Researcher: A phenylalanine on a helix, among other aromatic side chains, marks this site on a nuclear transport factor 2 family protein from Flavobacteriaceae. The binder is a nanobody, numbered sequentially along its chain.

The target is: MKKVIFMLAAIVLVASCQEKATPPMEEEMVNPAMEKFQMNVETTKAFLAAFSTNDSTNMESFVTDDFIWSPPSVGQDSLSKEEWMTAMKGFMKAYSDKELTDAQFYAGLGEDQQPNGDVRVYGLWKSKFASSGKDSRLKYYAVYFFNDEGKIVHQADWYDTADLTKEF

The starting binder is: QVQLVESGGGMVQPGGSLRLSCAASGFKFKLYLMSWVRRAPGKGPEWVSTIVGGISNADYADSVKGRFTISRDNAKNTLYLQMNSLKPEDTALYYCAKDDPDTDSPYDYWGQGTQVTVSS

Predicted structure:
Amino acid sequence: MKKVIFMLAAIVLVASCQEKATPPMEEEMVNPAMEKFQMNVETTKAFLAAFSTNDSTNMESFVTDDFIWSPPSVGQDSLSKEEWMTAMKGFMKAYSDKELTDAQFYAGLGEDQQPNGDVRVYGLWKSKFASSGKDSRLKYYAVYFFNDEGKIVHQADWYDTADLTKEF
Amino acid sequence: QVQLVESGGGMVQPGGSLRLSCAASGFKFKLYLMSWVRRAPGKGPEWVSTIVGGISNADYADSVKGRFTISRDNAKNTLYLQMNSLKPEDTALYYCAKDDPDTDSPYDYWGQGTQVTVSS
Repeated sequence: MKKVIFMLAAIVLVASCQEKATPPMEEEMVNPAMEKFQMNVETTKAFLAAFSTNDSTNMESFVTDDFIWSPPSVGQDSLSKEEWMTAMKGFMKAYSDKELTDAQFYAGLGEDQQPNGDVRVYGLWKSKFASSGKDSRLKYYAVYFFNDEGKIVHQADWYDTADLTKEF
Repeated sequence: QVQLVESGGGMVQPGGSLRLSCAASGFKFKLYLMSWVRRAPGKGPEWVSTIVGGISNADYADSVKGRFTISRDNAKNTLYLQMNSLKPEDTALYYCAKDDPDTDSPYDYWGQGTQVTVSS
């Protein structure tokens, strides 16, 4: 009985010292939704890098066959994968030295306010017009919607389209 | 079949203004970058301006920057060039050009052109 009481007291003292012990890094392993989000962020970064380097084949490899694109312009509804690739190749020709700077990545949330695997991206595109070499800047917000296999099923973009809709 | 039809050219005195139009058909206009190119008498093609589809960015040759404004109306499949403060050196045949995303050249399709003549 005295040995058991001494062991209980030692356990209590050791528990007090263990307040400095490693917090449970393993709790991140217990949260599958956050793990999926982190994996999908890496996919989104690779996708954006493929665009930056004009690697249209690699860029296309990150999306599904039924992928849709929602550009920011009113009247440009959900565009097909083929329409999207046409537009992306156009951007690749028009701009050089493309870099998404100040990029921040946040989880998409479901109706239950939990991470749903989707990725929200904020940043500033810095590039040059290929034709003149002049600097170009574009404030960028996008949502990348993912399936359970880690492929992008939908890209929705928000950026300034004022010149595209200007009427005279 | 891609078709580009320019209009709005004419004769104008120095300091005047003109607005060129380009009616496009045979492709999904809003997906493509579009350009204006001009050819002065006895000279080769000179790039004037480009507007990228899907974003607000436009680019200009230094000789026209601040005087010319490129725009597009995707609902009407029409490209525009507003030309202000015109100079005699702006005298040229003006072409509307469509990008071909599978080539290195932004000028693979263009129309017949519209003549702009600036003289006193």

Modeller: All structures and outcomes here are computed predictions, plausible but unconfirmed by measurement. Every mutation is in the binder, and each trial is compared with the baseline, the best design so far.

Researcher: Is the A58F variant, in CDR2, going to bind the target worse?

Modeller: Yes, it is predicted to bind worse. The alanine only grazes target F129, whereas the phenylalanine rests against target T165 and F168. The added contacts don't explain the loss, though the ring may be awkward to accommodate.

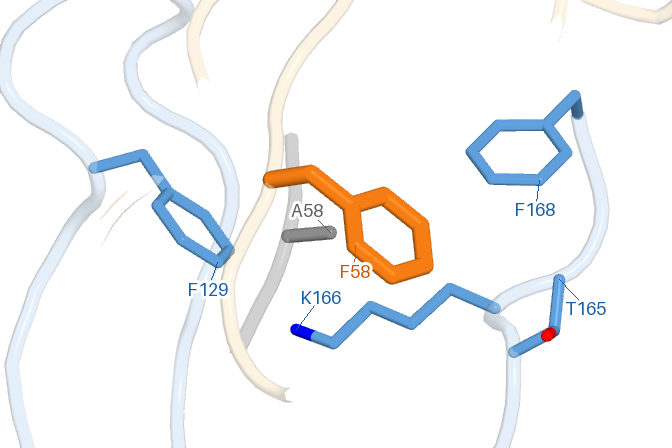
A58F beside target F129, T165 and F168, with the old side chain gray, the new one orange and target residues blue. These views use one predicted model apiece and draw its polar contacts as dashes; the discussion ignores those that don't recur across predictions.

Researcher: Up, down, or flat: binding after N57D in CDR2?

Modeller: Far up, in the prediction, and N57D enters the baseline. Aspartate keeps the asparagine's hydrogen bonds to target Y95 and S136 and its contact with F129, and now also packs against Y95. The side chains are nearly the same size, so the carboxylate may simply accept hydrogen bonds from those hydroxyls more strongly.

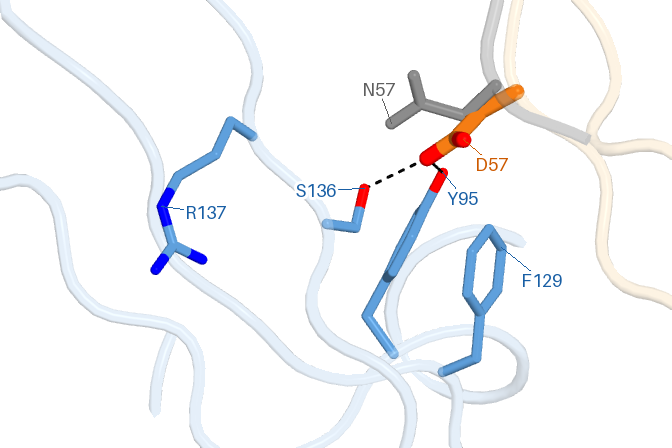
N57D with target Y95, F129 and S136.

Researcher: Would Y32T in CDR1 with I55T in CDR2 likely compromise the binder's hold?

Modeller: Yes, a weaker hold is predicted. Binder position 32 loses its contact with target T86. Position 55 keeps target F91 and Y159 but lets go of Y95. New contacts elsewhere, including binder L31 with target W69, don't compensate. Both mutations remove nonpolar surface, so either could be responsible.

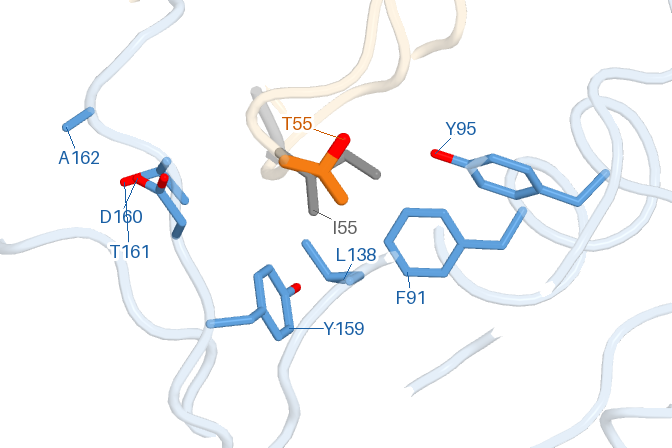
I55T with target F91, Y95 and Y159.

Researcher: Explain briefly how T103D, in CDR3, changes binding.

Modeller: It leaves predicted binding about as is, and is not kept. Either residue hydrogen-bonds to target K93 through its backbone, which probably makes the side chain unimportant. An added contact between binder S56 and target A162 brings no evident benefit.

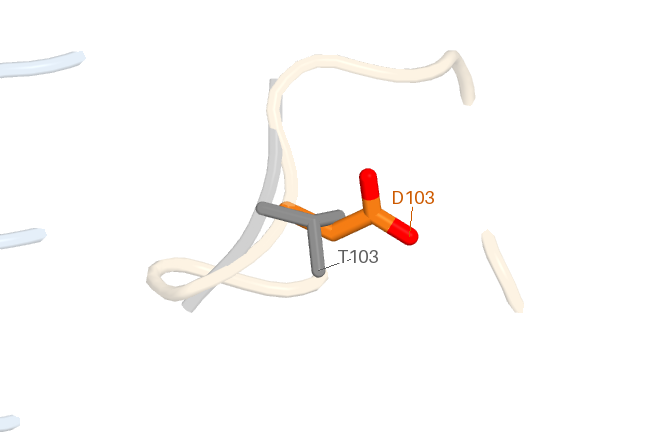
T103D, with no target residue near enough to draw.

Researcher: S56A with D57R, both in CDR2: good idea or bad idea for binding?

Modeller: Bad idea; predicted binding drops. Binder S56 hydrogen-bonds to target D160 and T161, while alanine merely lies against A162 and D163. Arginine at 57 gives up the bonds to target Y95 and S136, reaching instead to the R137 backbone and L138. It is probably too long for the aspartate's niche, but the two effects can't be separated.

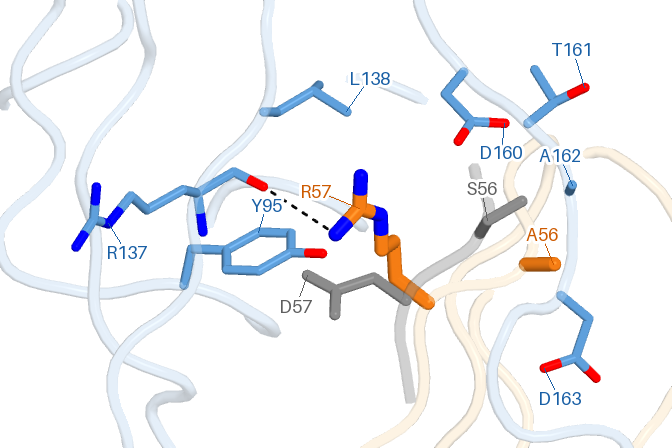
S56A and D57R with target Y95, R137, L138 and D160 through D163.

Researcher: Is a variant with L31G in CDR1 and D59E in CDR2 going to bind worse?

Modeller: Yes, far worse by prediction, with no reliable placement on the target. In the baseline, binder L31 leans on target E83, while binder D59 rests on target F129 and hydrogen-bonds to S131 and S132. Without a trustworthy complex, the new contacts are unknown.

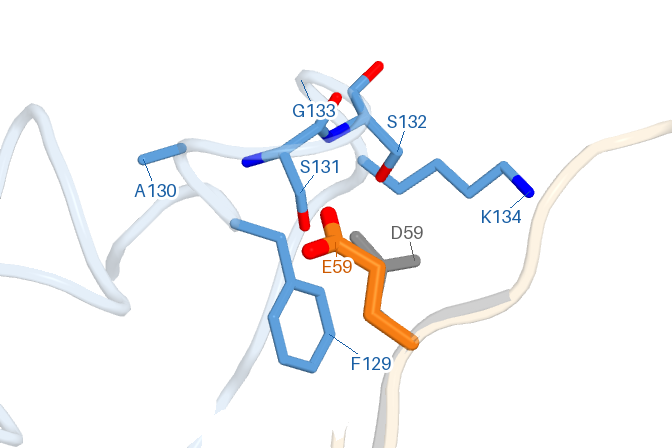
D59E, overlaid on the baseline's pose, near target F129, S131 and S132.

Researcher: Up, down, or flat after K30Y in CDR1 and S56N in CDR2?

Modeller: Predicted binding goes up, and both join the baseline. Tyrosine keeps the lysine's contact with target Q76 and adds P71, a natural partner for an aromatic ring. Asparagine trades the serine's bonds to target D160 and T161 for packing against D163 and L164.

Elsewhere, the backbone of binder A58 gains a hydrogen bond to target K134, and binder K65 no longer sits near that like charge, although binder S105 loses its backbone bond to target K93. Neither mutation can be credited alone.

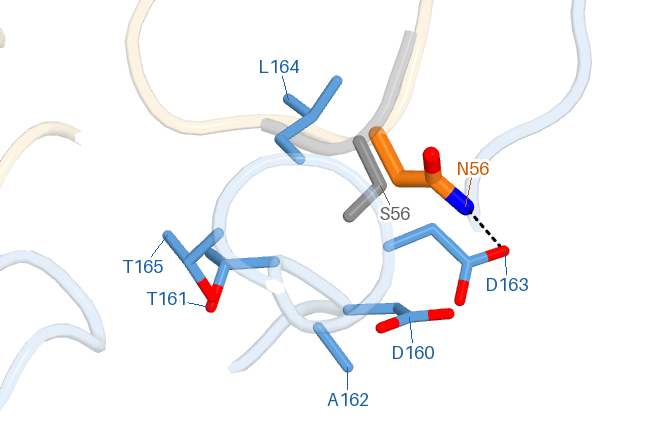
S56N with target D160, T161, D163 and L164.

Researcher: Would I55L with D59E likely loosen the binder's hold?

Modeller: Yes, it is expected to loosen. Leucine retains the isoleucine's contacts with target F91, L138 and Y159 and adds Y95. Glutamate still bonds to target S131 and S132, but no longer to the S132 backbone. Binder W47 also parts from target S131, and binder A58 from target K134. The longer acid may displace this edge of the interface, though leucine could contribute.

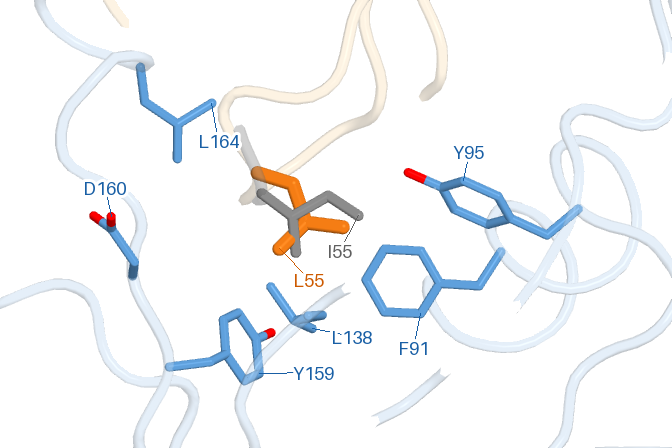
I55L with target F91, Y95, L138 and Y159.

Researcher: How do L31Q and D59L together change binding?

Modeller: They erode predicted binding severely, leaving no dependable bound arrangement. Leucine at 59 cannot make the aspartate's side-chain hydrogen bonds to target S131 and S132, and glutamine puts a polar group where binder L31 meets target E83. Either might matter.

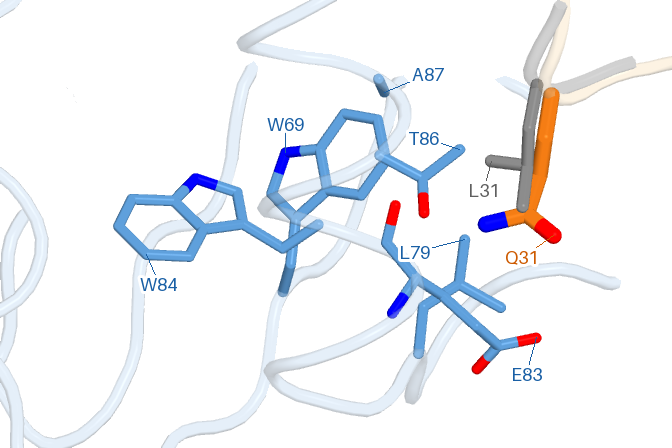
L31Q, overlaid on the baseline's pose, near target W69, E83 and T86.

Researcher: D100S in CDR3: good idea or bad idea?

Modeller: Neither, really. Computed binding holds steady, so the baseline stands. Serine preserves the backbone hydrogen bond to target K93, and binder S105 regains its own. The charge at 100 appears dispensable.

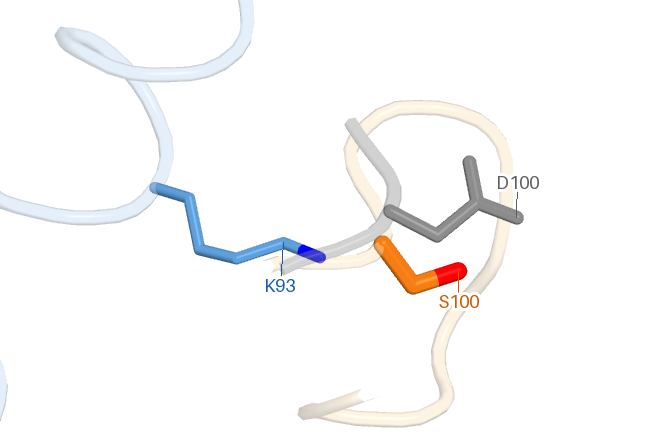
D100S with target K93.

Researcher: Is the P101V variant, also in CDR3, going to bind worse?

Modeller: No, about equally in the prediction, and proline stays. Valine lies against target K89 as proline does, suggesting that either small nonpolar residue serves. Binder S105 gains a backbone bond to target K93, while binder N56 loses touch with target D163.

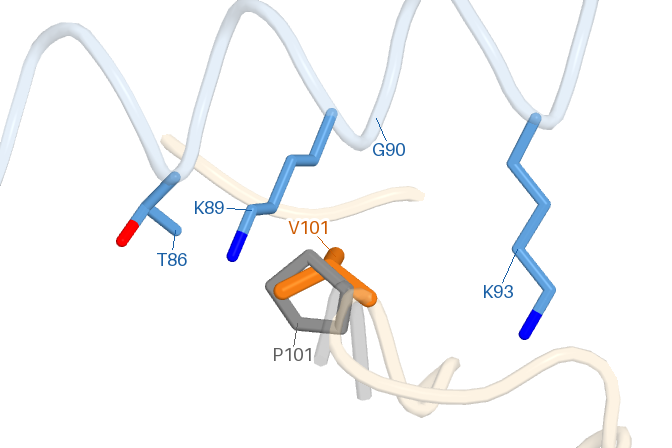
P101V with target T86, K89 and K93.

Researcher: Up, down, or flat: binding after D59P?

Modeller: Far down, as modelled. Proline still touches target F129, but the hydrogen bonds to S131 and S132 vanish. Nearby, binder D57 loses its bond and packing with target Y95, and binder K65 again approaches the like charge of target K134. This single mutation shows that position 59 matters, probably through its polar contacts, although proline may also distort the backbone.

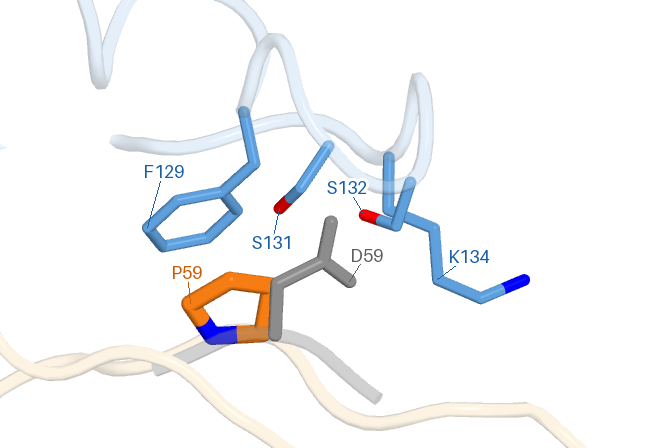
D59P with target F129, S131, S132 and K134.

Researcher: Would L31R with D59W likely compromise the hold on the target?

Modeller: Yes, the predicted loss is large, and no credible docking emerges. Arginine might in principle pair with target E83, which binder L31 touches, but nothing here supports that. Tryptophan is probably too bulky for the aspartate's place beside target S131 and S132, and lacks its acceptor oxygens.

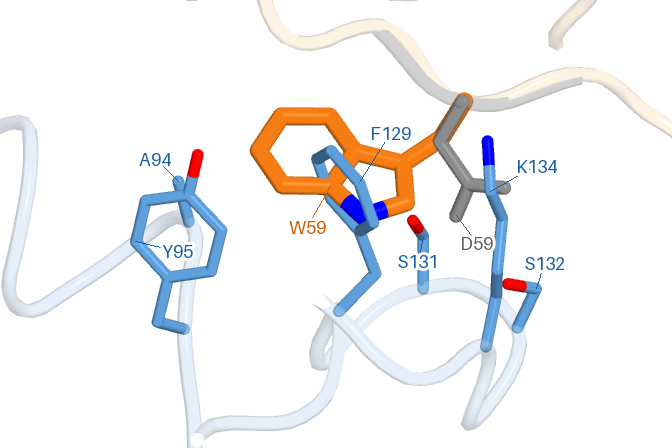
D59W, overlaid on the baseline's pose, near target F129, S131 and S132.

Researcher: Explain how G54I and I55V in CDR2, with S105E in CDR3, change binding.

Modeller: They boost predicted binding, and all three enter the baseline. Glycine at 54 only brushes target Y159 and T161, whereas isoleucine nestles against W69, P71 and F91. Valine at 55 keeps target F91 and Y159 but drops L138. Binder position 105 goes from skimming target K93 to bonding with it through the backbone. Covering the hydrophobic patch is an appealing explanation, but G54I isn't tested alone.

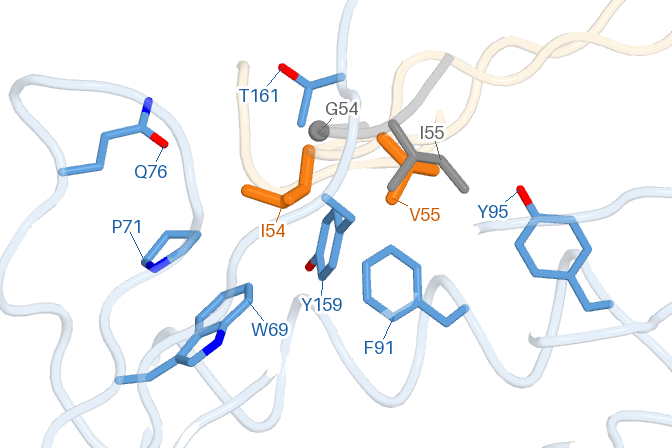
G54I and I55V with target W69, P71, F91 and Y159.

Researcher: Y30T in CDR1: good or bad for binding?

Modeller: Neither; expected binding is about level, and tyrosine stays. The ring lies against target Q76 and L79 in this baseline, while threonine scarcely reaches Q76. Binder K28 also stops packing against target E83. These losses have little effect, so the contacts may be peripheral.

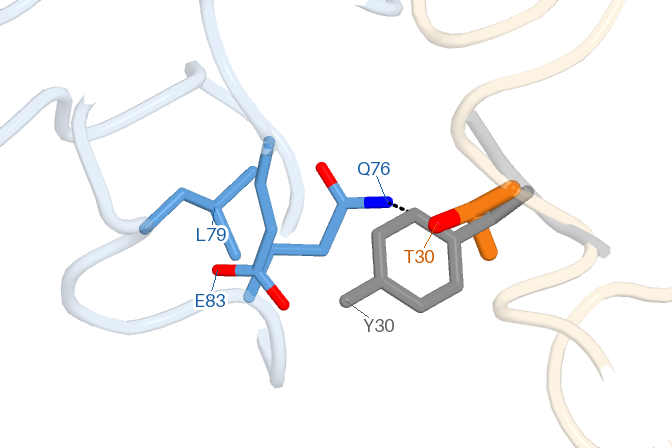
Y30T with target Q76, L79 and E83.

Researcher: Is a variant with L33F in CDR1 and I54T in CDR2 going to bind worse?

Modeller: Yes, worse is the prediction. Phenylalanine keeps the leucine's contact with target G90 but loses A94. Threonine hydrogen-bonds to target Y159 but abandons W69, P71 and F91. Target K134 also switches from binder A58 to Y60 and D62, with binder K65 close by. A polar bond may be poor compensation for hydrophobic packing, though the larger residue at 33 could share the blame.

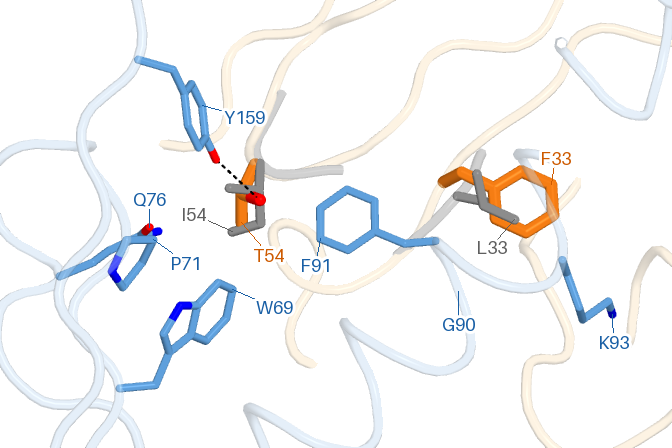
L33F and I54T with target W69, P71, G90, F91 and Y159.

Researcher: Up, down, or flat after N56Q, D59E and P101E together?

Modeller: Sharply down, by prediction. Position 56 still bonds to the backbone of target T161, now through its own backbone. Glutamate at 59 again misses the backbone of target S132, and glutamate at 101 loses the proline's packing against target T86. Binder W47 leaves target S131, and binder I54 leaves target P71. Several small losses may add up, but they don't clearly explain so large a fall.

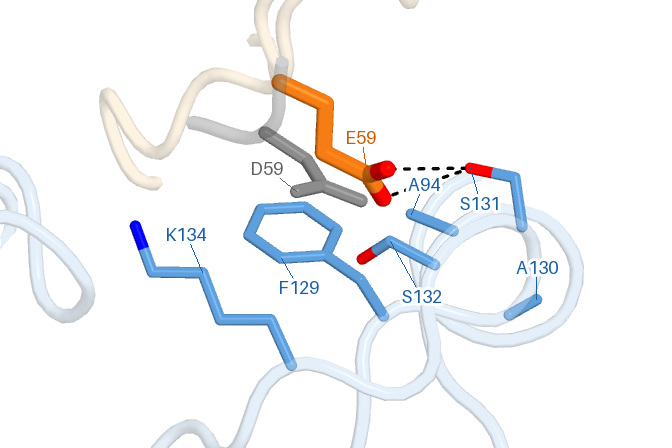
D59E with target F129, S131, S132 and K134.

Researcher: Would V55I, A58T and D100N likely compromise the binder's hold?

Modeller: Unlikely; the predicted hold stays about the same, and none is kept. Isoleucine adds target Y95 to the valine's contacts with F91 and Y159, while binder L33 slips off target G90. Positions 58 and 100 keep their backbone bonds to target K134 and K93 respectively, which may explain their tolerance of modest changes.

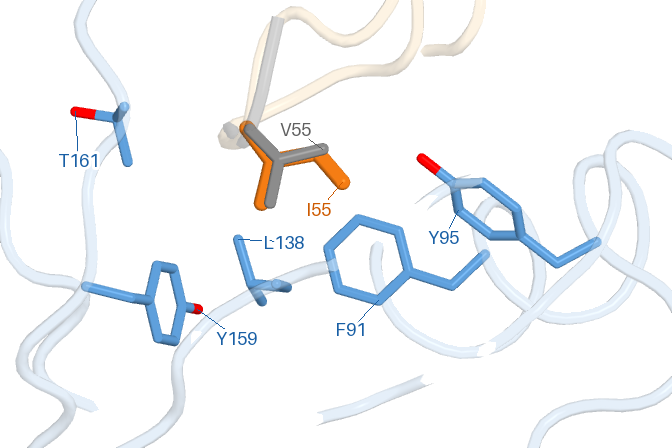
V55I with target F91, Y95 and Y159.

Researcher: Which design comes out best overall?

Modeller: The one carrying K30Y, G54I, I55V, S56N, N57D and S105E. It is predicted to bind far better than the start, and its interface is modelled with confidence.

Its sequence is: QVQLVESGGGMVQPGGSLRLSCAASGFKFYLYLMSWVRRAPGKGPEWVSTIVGIVNDADYADSVKGRFTISRDNAKNTLYLQMNSLKPEDTALYYCAKDDPDTDEPYDYWGQGTQVTVSS

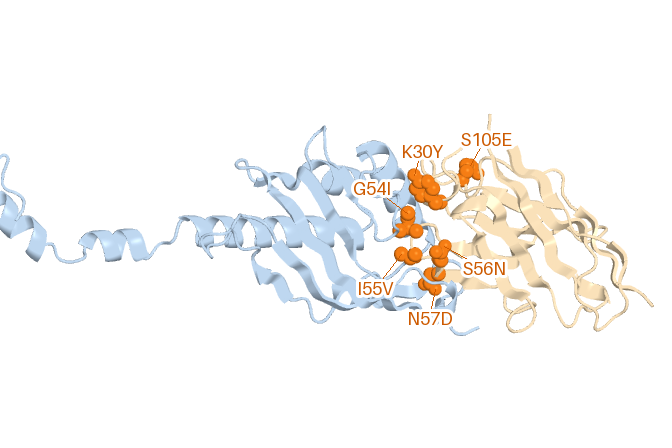
The whole final complex, with the target pale blue, the binder pale orange and side chains that differ from the start as orange spheres.

Researcher: What does this target want from a binder?

Modeller: The predictions favor a CDR2 that combines short acids with branched hydrophobic side chains. Aspartate at binder 57, facing target Y95 and S136, is the only gain traced to a single mutation. Aspartate at 59 fits the target loop at S131 and S132. Every variant replacing it fares worse, even with glutamate, although only proline is tried alone.

Isoleucine at binder 54 covers target W69, P71 and F91, and valine or isoleucine at 55 meets F91 and Y159. Around this core, binder Y32 and L33 lie along a target helix, and binder K28, D99 and D102 form salt bridges with target E83, K93 and K89 respectively, which no mutation tests directly. Binder positions 30, 100, 101 and 103 each tolerate a substitution without benefit.

The predictions argue against replacing D59 or putting a large ring at 58. Less certainly, since these mutations come in combinations, they also disfavor arginine at 57 and threonine at 54 or 55.